# Antibody recognition of a ComFB family protein

The target is the late competence development ComFB family protein from Clostridiaceae.

Target sequence: MKVKNYMEDVVDNLIPVLLKEFTNICTCERCVADIKALALNNLKPKYVATVEGEVYTKVNELSVQFEADSISAIVDAINKVTKSPRHF

Starting antibody Fv, numbered sequentially along each chain: VH: EVQLVQSGAEVKKPGASVKVSCKASGYNLYIYSWHWVRQAPGQGLEWIGGIFPVADSIKYRQKFQGRVTMTADTSTSTVYMELSSLRSEDTAVYYCARINLVEGGLILYHVVDVWGQGTLVTVSS VL: DVQVTQSPSSLSASVGDRVTITCRSSQSISPSNPFADLSWYLHKPGKAPQLLIYEISNRFSGVPDRFSGSGSGTDFTLTISSLQPEDFATYYCMQDYRSRWTFGQGTKVEIK

Predicted complex (target, then binder):
């Protein structure tokens, strides 16, 4: 049994979808990782217990506010990384 | 439950402008992506452009660049499309559409889940 | 510029027939191109378009099982396994690339 921040999965799933809305943005591994880290640091963590080899699909309520907070944090992270990319 | 209500039909002369509104009842449009599509008589569907308000992102089909302006008013939950320098070829039904996220297992997908009812714009001399 | 070519432009079929519509995109949809998606729409005169299939093969909520999508790379197919009277419509494929949309020319399906 492992403890995992469920918000990592939420952010991982949202980033590709949200990146579609932007042009002139780097999608290299470093920039995507920076986006994820910045977004997670601006979201309340949601720790859940998981069983190895088994998926707990206890998707708690995906309220409009929860979705809006996650999208806003990721968009803000994308804008920040785009202004100061670390790949070179 | 989610409905997009568009403004009424318009009749315009060549060279004029038209501004079509799309009101999203019952929720904040700020975090969603919104697109405009038209269909001229006897023609297929044609994408005009899209707006993503939370990111200040606006994209226009190249054909309309310079003639189209899309805006969002989050206080009234309304998106707008303005087309200027109208020509007879701009006669069409104009639709607004919302992109939403739907769950497929553990993966989220972008889908167009709701459309406005359409707005007929007629350009005639 | 992404180009999407759809065929046939029209077809006539009887109720119960299997109908196949094809769509070809100038841009590949693959894991190496995560910004591209292909979807299918139904459009009837006087009504807004209706989503049928998203992400190549996923049926949208409420869409009957007789509708299916398949394909990969640049070639995609919509199949109606047993045509019903309410399936008389024009069908469009659409490619979404970085939130820029390109529709196919449409396929008008006429019921004999």
């Amino acid at each position: 049994m492992k403890v995992k921040n469920y918000m990592e999965d939420v952010v991982d799933n949202l980033i590709p979808v949200l990146l579609k809305e932007f042009t002139n943005i780097c999608t290299c591994e470093r920039c995507v990782a920076d986006i994820k880290a910045l977004a997670l640091n601006n979201l309340k963590p949601k720790y859940v217990a998981t069983v190895e080899g088994e998926v707990y699909t206890k998707v708690n309520e995906l309220s409009v506010q929860f979705e809006a907070d996650s999208i806003s944090a990721i968009v803000d992270a994308i804008n920040k990384v785009t202004k100061s990319p670390r790949h070179f | 439950e989610v409905q997009l209500v568009q403004s009424g039909a318009e009749v315009k002369k060549p060279g004029a402008s038209v501004k079509v509104s799309c009101k999203a009842s019952g929720y904040n449009l700020y975090i969603y992506s919104w697109h405009w599509v038209r269909q001229a008589p006897g023609q297929g569907l044609e994408w005009i452009g899209g707006i993503f308000p939370v990111a200040d992102s606006i994209k226009y089909r190249q054909k309309f660049q310079g003639r189209v302006t899309m805006t969002a008013d989050t206080s009234t939950s309304t998106v707008y499309m303005e087309l200027s320098s109208l020509r007879s070829e701009d006669t069409a039904v104009y639709y607004c559409a919302r992109i939403n996220l739907v769950e497929g297992g553990l993966i989220l997908y972008h889908v167009v889940d709701v459309w406005g009812q359409g707005t007929l714009v007629t350009v005639s001399s | 510029d992404v180009q999407v070519t759809q065929s046939p432009s029209s077809l006539s079929a009887s109720v119960g027939d299997r109908v196949t519509i094809t769509c070809r995109s100038s841009q590949s949809i693959s894991p190496s191109n995560p910004f591209a998606d292909l979807s299918w729409y139904l459009h009837k005169p006087g009504k807004a378009p209706q989503l049928l299939i998203y992400e190549i093969s996923n049926r949208f909520s409420g869409v009957p099982d007789r509708f299916s999508g398949s394909g990969s790379g640049t070639d995609f197919t919509l199949t109606i396994s047993s045509l019903q009277p309410e399936d008389f419509a024009t069908y469009y494929c659409m490619q979404d690339y970085r939130s820029r949309w390109t529709f196919g020319q449409g396929t008008k399906v006429e019921i004999k």

All structures and effects on binding described here are computed predictions, not laboratory measurements.

## Loops around target Val17, Lys20 and Glu21

The first trial combines heavy-chain p.Leu101Glu with light-chain p.Phe35Met. In the starting design, which serves as the parent, the leucine rests on target Val17 and the phenylalanine on target Leu19, Lys20 and Thr27. The variant's predicted affinity decreases, and no reliable pose emerges. A charge beside valine or the loss of the aromatic ring could be responsible.

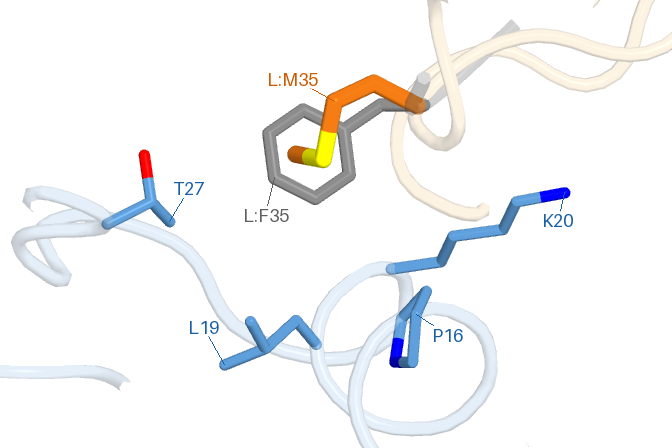
Light-chain p.Phe35Met is overlaid on the parent's pose, with the old side chain gray, the new one orange, and target Pro16, Leu19, Lys20 and Thr27 blue. In every panel, a dashed line is a polar contact in that particular model; the text counts only contacts that most of the models share.

The next trial pairs heavy-chain p.Ser33Thr and p.Lys59Asn. The serine hydrogen-bonds to target Glu21, and the lysine to the backbone of target Lys20 and Glu21. Introducing both leaves predicted affinity about the same, so the parent stays. Threonine keeps the hydrogen bond and also packs against Glu21, perhaps offsetting the asparagine's lack of steady contact.

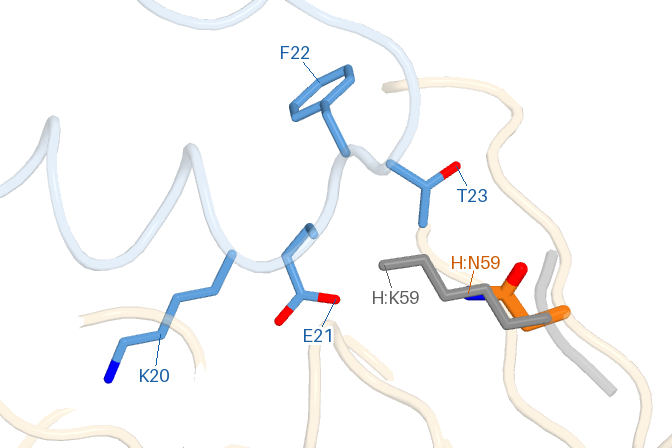
Heavy-chain p.Lys59Asn is shown with target Lys20, Glu21, Phe22 and Thr23.

## The margins of CDR-H2 and the light chain

Heavy-chain Val54 grazes target Ile71, Ser72 and Val75. With p.Val54Asp, predicted binding goes down. The variant cannot be placed with confidence, but a carboxylate is probably costly to desolvate beside this largely nonpolar stretch of helix.

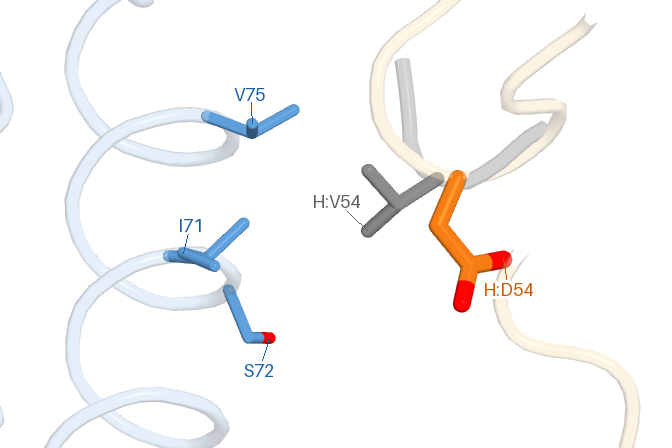
Heavy-chain p.Val54Asp is shown with target Ile71, Ser72 and Val75.

Light-chain Arg98 lightly contacts target Lys20, Phe22 and Thr23. Carrying p.Arg98Tyr, the antibody is predicted to bind more weakly than the parent. Its pose is uncertain, although a rigid ring may be a poor replacement for a flexible hydrogen-bond donor beside this target loop.

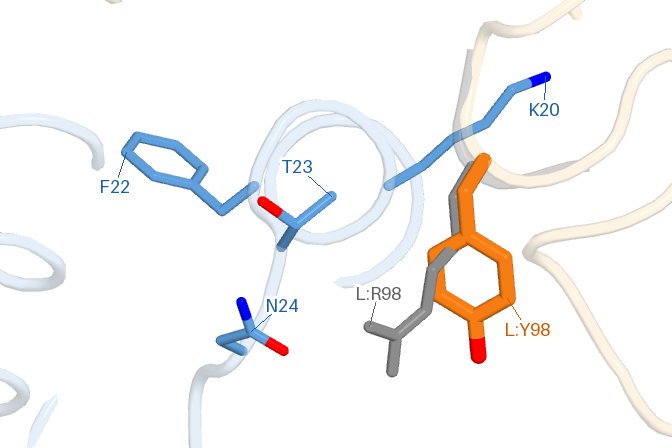
Light-chain p.Arg98Tyr appears beside target Lys20, Phe22, Thr23 and Asn24.

Light-chain p.Glu55Asp and p.Ser99Gly replace a glutamate that just reaches target Lys20 and a serine that hydrogen-bonds to target Glu21. Computed binding strength seems level with the parent's, and neither substitution is kept. The aspartate makes no lasting contact, and glycine gives up the hydrogen bond. Several other contacts lapse, but heavy-chain His110 now lies against Glu21, which may compensate.

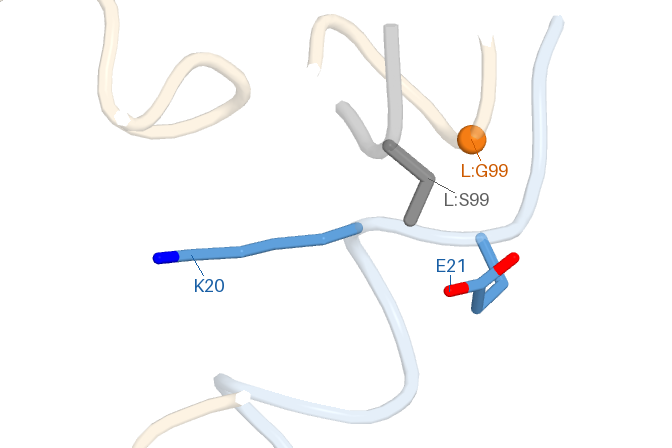
Light-chain p.Ser99Gly appears beside target Lys20 and Glu21.

## The target helix and its exit at Phe22

Heavy-chain p.His110Val alters a CDR-H3 residue that leans on target Val17. The variant's predicted affinity decreases. No dependable pose is available to explain this, though a short, branched valine plausibly lacks the imidazole's reach and hydrogen-bonding ability.

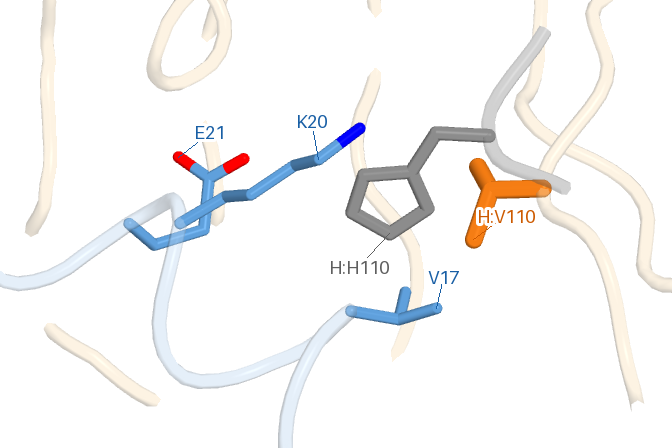
Heavy-chain p.His110Val is drawn with target Val17, Lys20 and Glu21.

Heavy-chain Ser57, in CDR-H2, hydrogen-bonds to the backbone of target Glu21. Introducing p.Ser57Gln greatly raises predicted affinity, and this variant becomes the parent. Glutamine exchanges that bond for packing against target Phe22. Elsewhere, heavy-chain His110 meets Glu21 and light-chain Asp96 forms a salt bridge with target Lys20, while heavy-chain Leu106 loses its backbone hydrogen bond to target Asn13. The longer side chain probably helps by covering aromatic surface that serine cannot reach.

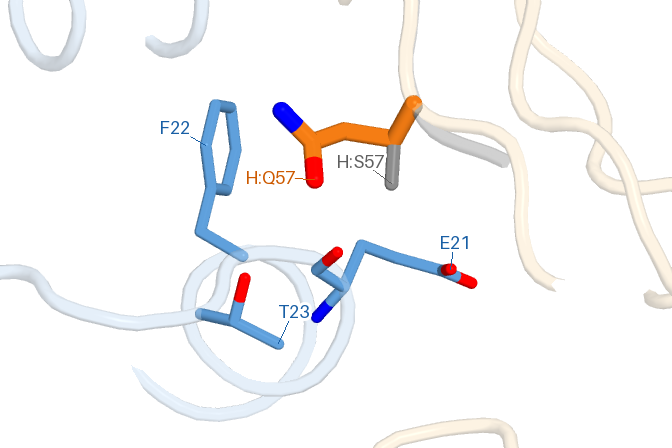
Heavy-chain p.Ser57Gln is drawn with target Glu21, Phe22 and Thr23.

Light-chain p.Asp96Glu lengthens the CDR-L3 residue now paired with target Lys20. With this substitution, modelled binding goes down. The salt bridge survives, so the contacts do not explain the decline, although the extra methylene may add strain or an entropic cost.

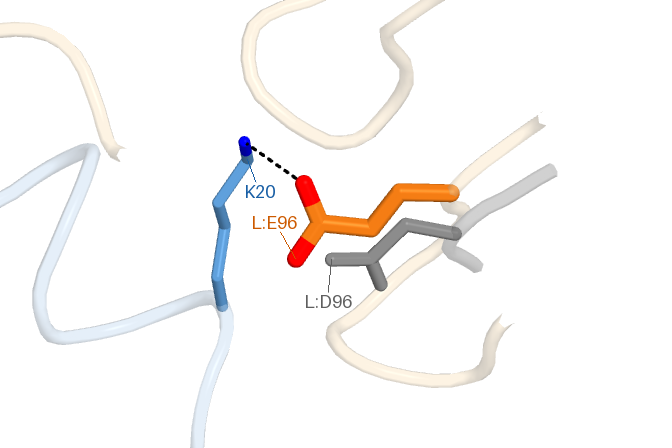
Light-chain p.Asp96Glu is shown with target Lys20.

## CDR-H1 and CDR-H3 against the target helices

Heavy-chain Tyr32 only brushes target Glu67. Carrying p.Tyr32Arg, the antibody is predicted to be a stronger binder and becomes the new parent. Arginine forms a salt bridge with Glu67, while the bridge between light-chain Asp96 and target Lys20 disappears. Giving the acidic helix residue a long, positively charged partner apparently outweighs that loss.

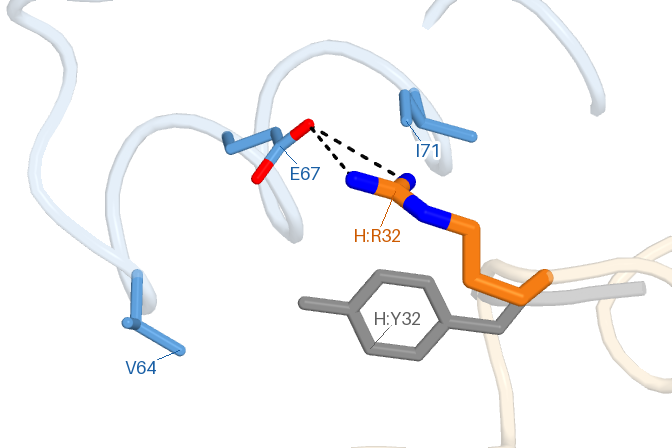
Heavy-chain p.Tyr32Arg is shown with target Val64, Glu67 and Ile71.

In this parent, heavy-chain Ser33 makes only slight contact with target Glu21. Computed binding strength for the p.Ser33Lys variant seems far lower than the parent's. Lysine packs against Glu21 and forms a salt bridge with it, but heavy-chain Ala55 leaves target Val75. Heavy-chain Lys59 and His110 also lose their hydrogen bonds to the target backbone at Glu21 and Val17, respectively. The site probably has room for serine or threonine, whereas lysine displaces its neighbours despite its complementary charge.

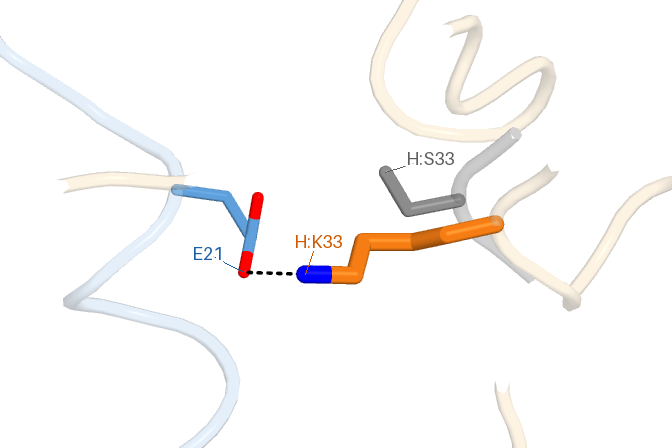
Heavy-chain p.Ser33Lys appears beside target Glu21.

Heavy-chain p.Ile31Val and p.Leu108Val both shorten nonpolar side chains. The isoleucine lies against target Glu67, Ala68 and Ile71, and the leucine against target Asn13, Leu14 and Val59. The variant's predicted affinity is maintained, and the parent is unchanged. Val31 retains Ala68 and Ile71, Val108 contacts target Asn13 and Val17, and heavy-chain Phe52 and Val54 settle against target Val75. The packing seems to redistribute at little net cost.

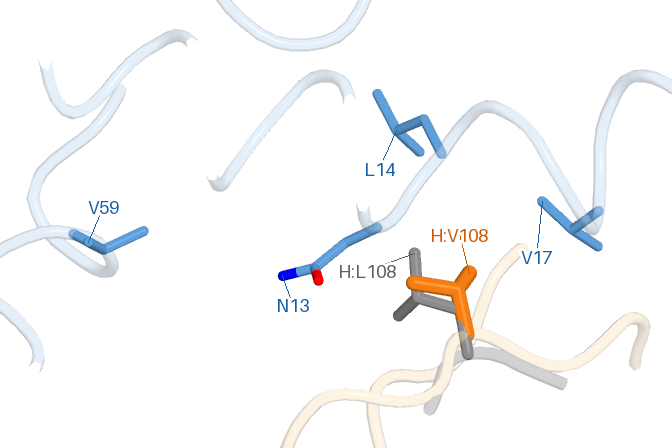
Heavy-chain p.Leu108Val appears beside target Asn13, Leu14, Val17 and Val59.

## CDR-L1 beside target Leu19 and Lys20

Light-chain Pro34 sits at the edge of target Lys20. Introducing p.Pro34Met keeps predicted affinity about where it is, and the substitution is not adopted. Methionine reaches target Leu19, but that contact may only repay the loss of proline's rigidity.

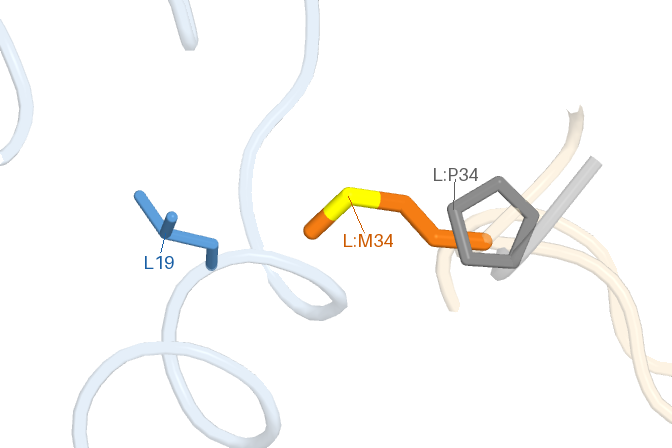
Light-chain p.Pro34Met is drawn with target Leu19.

## Across the heavy-chain face

Heavy-chain Ile31, which contacts target Glu67, Ala68 and Ile71, is next changed alone. With p.Ile31Val, predicted binding stays put, and the parent stands. Valine keeps Ala68 and Ile71, suggesting that packing against Glu67 contributes little.

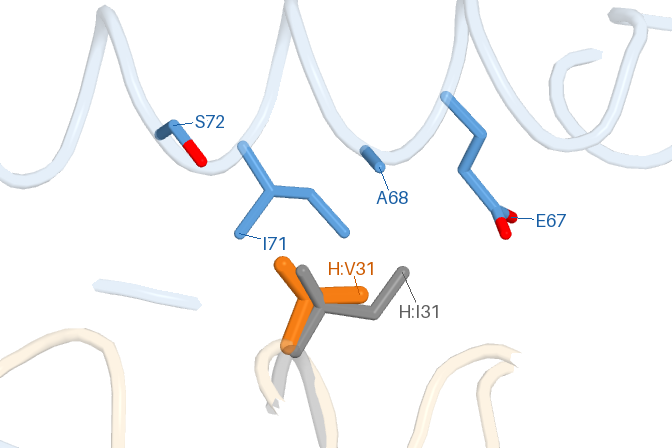
Heavy-chain p.Ile31Val is drawn with target Glu67, Ala68, Ile71 and Ser72.

Heavy-chain Lys59 donates a hydrogen bond to the backbone of target Glu21. Carrying p.Lys59Asn, the antibody is expected to bind more weakly than the parent. Asparagine finds no stable contact, probably because it is too short, and heavy-chain His110 loses its packing against target Lys20. The earlier tolerance of this substitution may reflect either the accompanying heavy-chain Thr33 or the different parent.

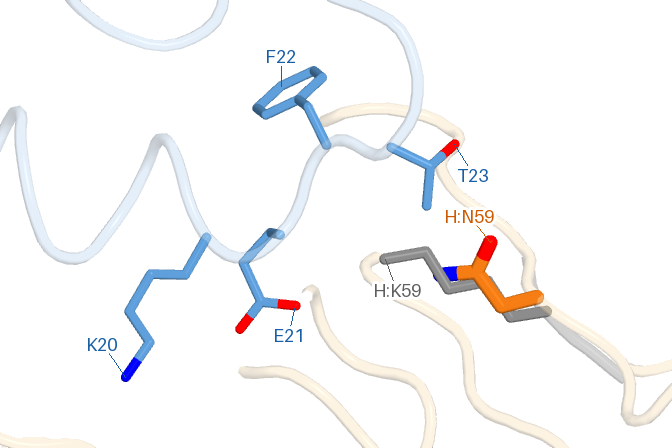
Heavy-chain p.Lys59Asn appears beside target Lys20, Glu21, Phe22 and Thr23.

Heavy-chain p.Ile31Met puts an unbranched side chain where isoleucine meets target Glu67, Ala68 and Ile71. Modelled binding strength seems level with the parent's, so isoleucine stays. Like valine, methionine contacts Ala68 and Ile71, which suggests that this patch accepts several nonpolar shapes.

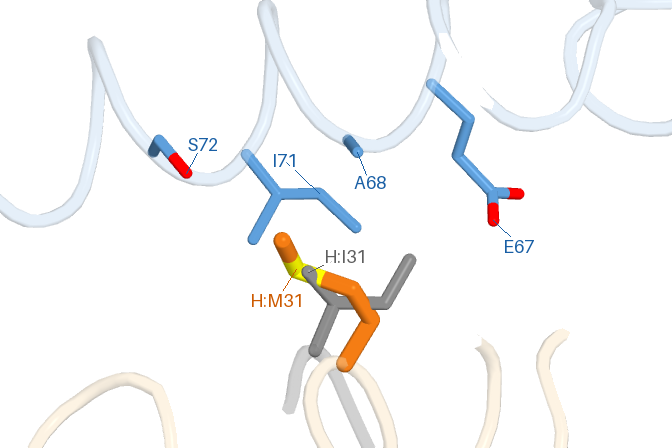
Heavy-chain p.Ile31Met is shown with target Glu67, Ala68, Ile71 and Ser72.

Heavy-chain p.Ile31Tyr and p.Leu106Gly replace that same isoleucine and a CDR-H3 leucine that skims target Asn13, Val55 and Thr57. The variant's predicted affinity increases, and both substitutions are kept. Tyrosine rests on target Ala68 and Ile71, while glycine retains only a faint contact with Asn13. The ring may cover the helix better, or glycine may relax the loop, but neither substitution is tested alone and the contacts do not settle the question.

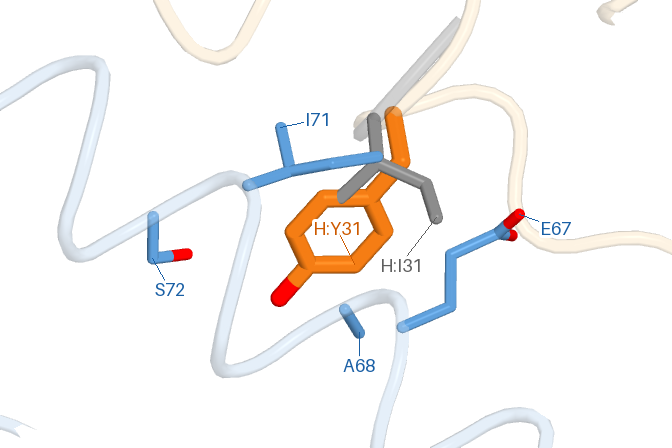
Heavy-chain p.Ile31Tyr is shown with target Glu67, Ala68, Ile71 and Ser72.

## The interface as a whole

The best design of the series carries heavy-chain p.Ile31Tyr, p.Tyr32Arg, p.Ser57Gln and p.Leu106Gly, and is predicted to bind far more strongly than the starting antibody.

Its sequence is: VH: EVQLVQSGAEVKKPGASVKVSCKASGYNLYYRSWHWVRQAPGQGLEWIGGIFPVADQIKYRQKFQGRVTMTADTSTSTVYMELSSLRSEDTAVYYCARINLVEGGGILYHVVDVWGQGTLVTVSS VL: DVQVTQSPSSLSASVGDRVTITCRSSQSISPSNPFADLSWYLHKPGKAPQLLIYEISNRFSGVPDRFSGSGSGTDFTLTISSLQPEDFATYYCMQDYRSRWTFGQGTKVEIK

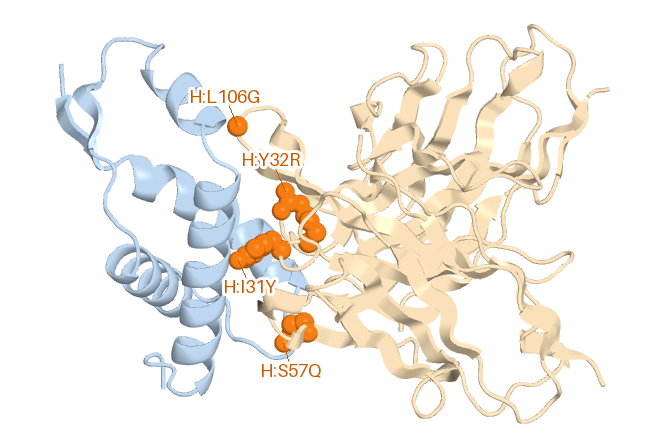
The final complex shows the target in pale blue, the antibody in pale orange, and side chains that differ from the start as orange spheres.

The predictions favor a binder that surrounds the target segment from Asn13 to Phe22 while also holding the helix that bears Glu67 and Ile71. In the confidently modelled final complex, heavy-chain Leu101, Leu108 and His110 cover target Val17. Aromatic side chains supply further packing, heavy-chain Phe52 against target Leu18 and Glu21, and light-chain Phe35 against target Leu19, Lys20 and Thr27.

The clearest heavy-chain preferences are glutamine at 57 to reach target Phe22 and arginine at 32 to pair with target Glu67. Target Glu21 is well served by a small hydroxyl side chain at heavy-chain 33 and a long donor to its backbone at heavy-chain 59. Heavy-chain 31 accepts varied nonpolar side chains, with tyrosine favored in combination with heavy-chain Gly106. In the light chain, aspartate is preferred to glutamate at 96, and arginine to tyrosine at 98, where it hydrogen-bonds to the backbone of target Phe22.

The predictions argue against aspartate at heavy-chain 54, valine at heavy-chain 110, and heavy-chain Glu101 combined with light-chain Met35. They argue most strongly against lysine at heavy-chain 33, where a new salt bridge appears to come at the expense of the surrounding fit.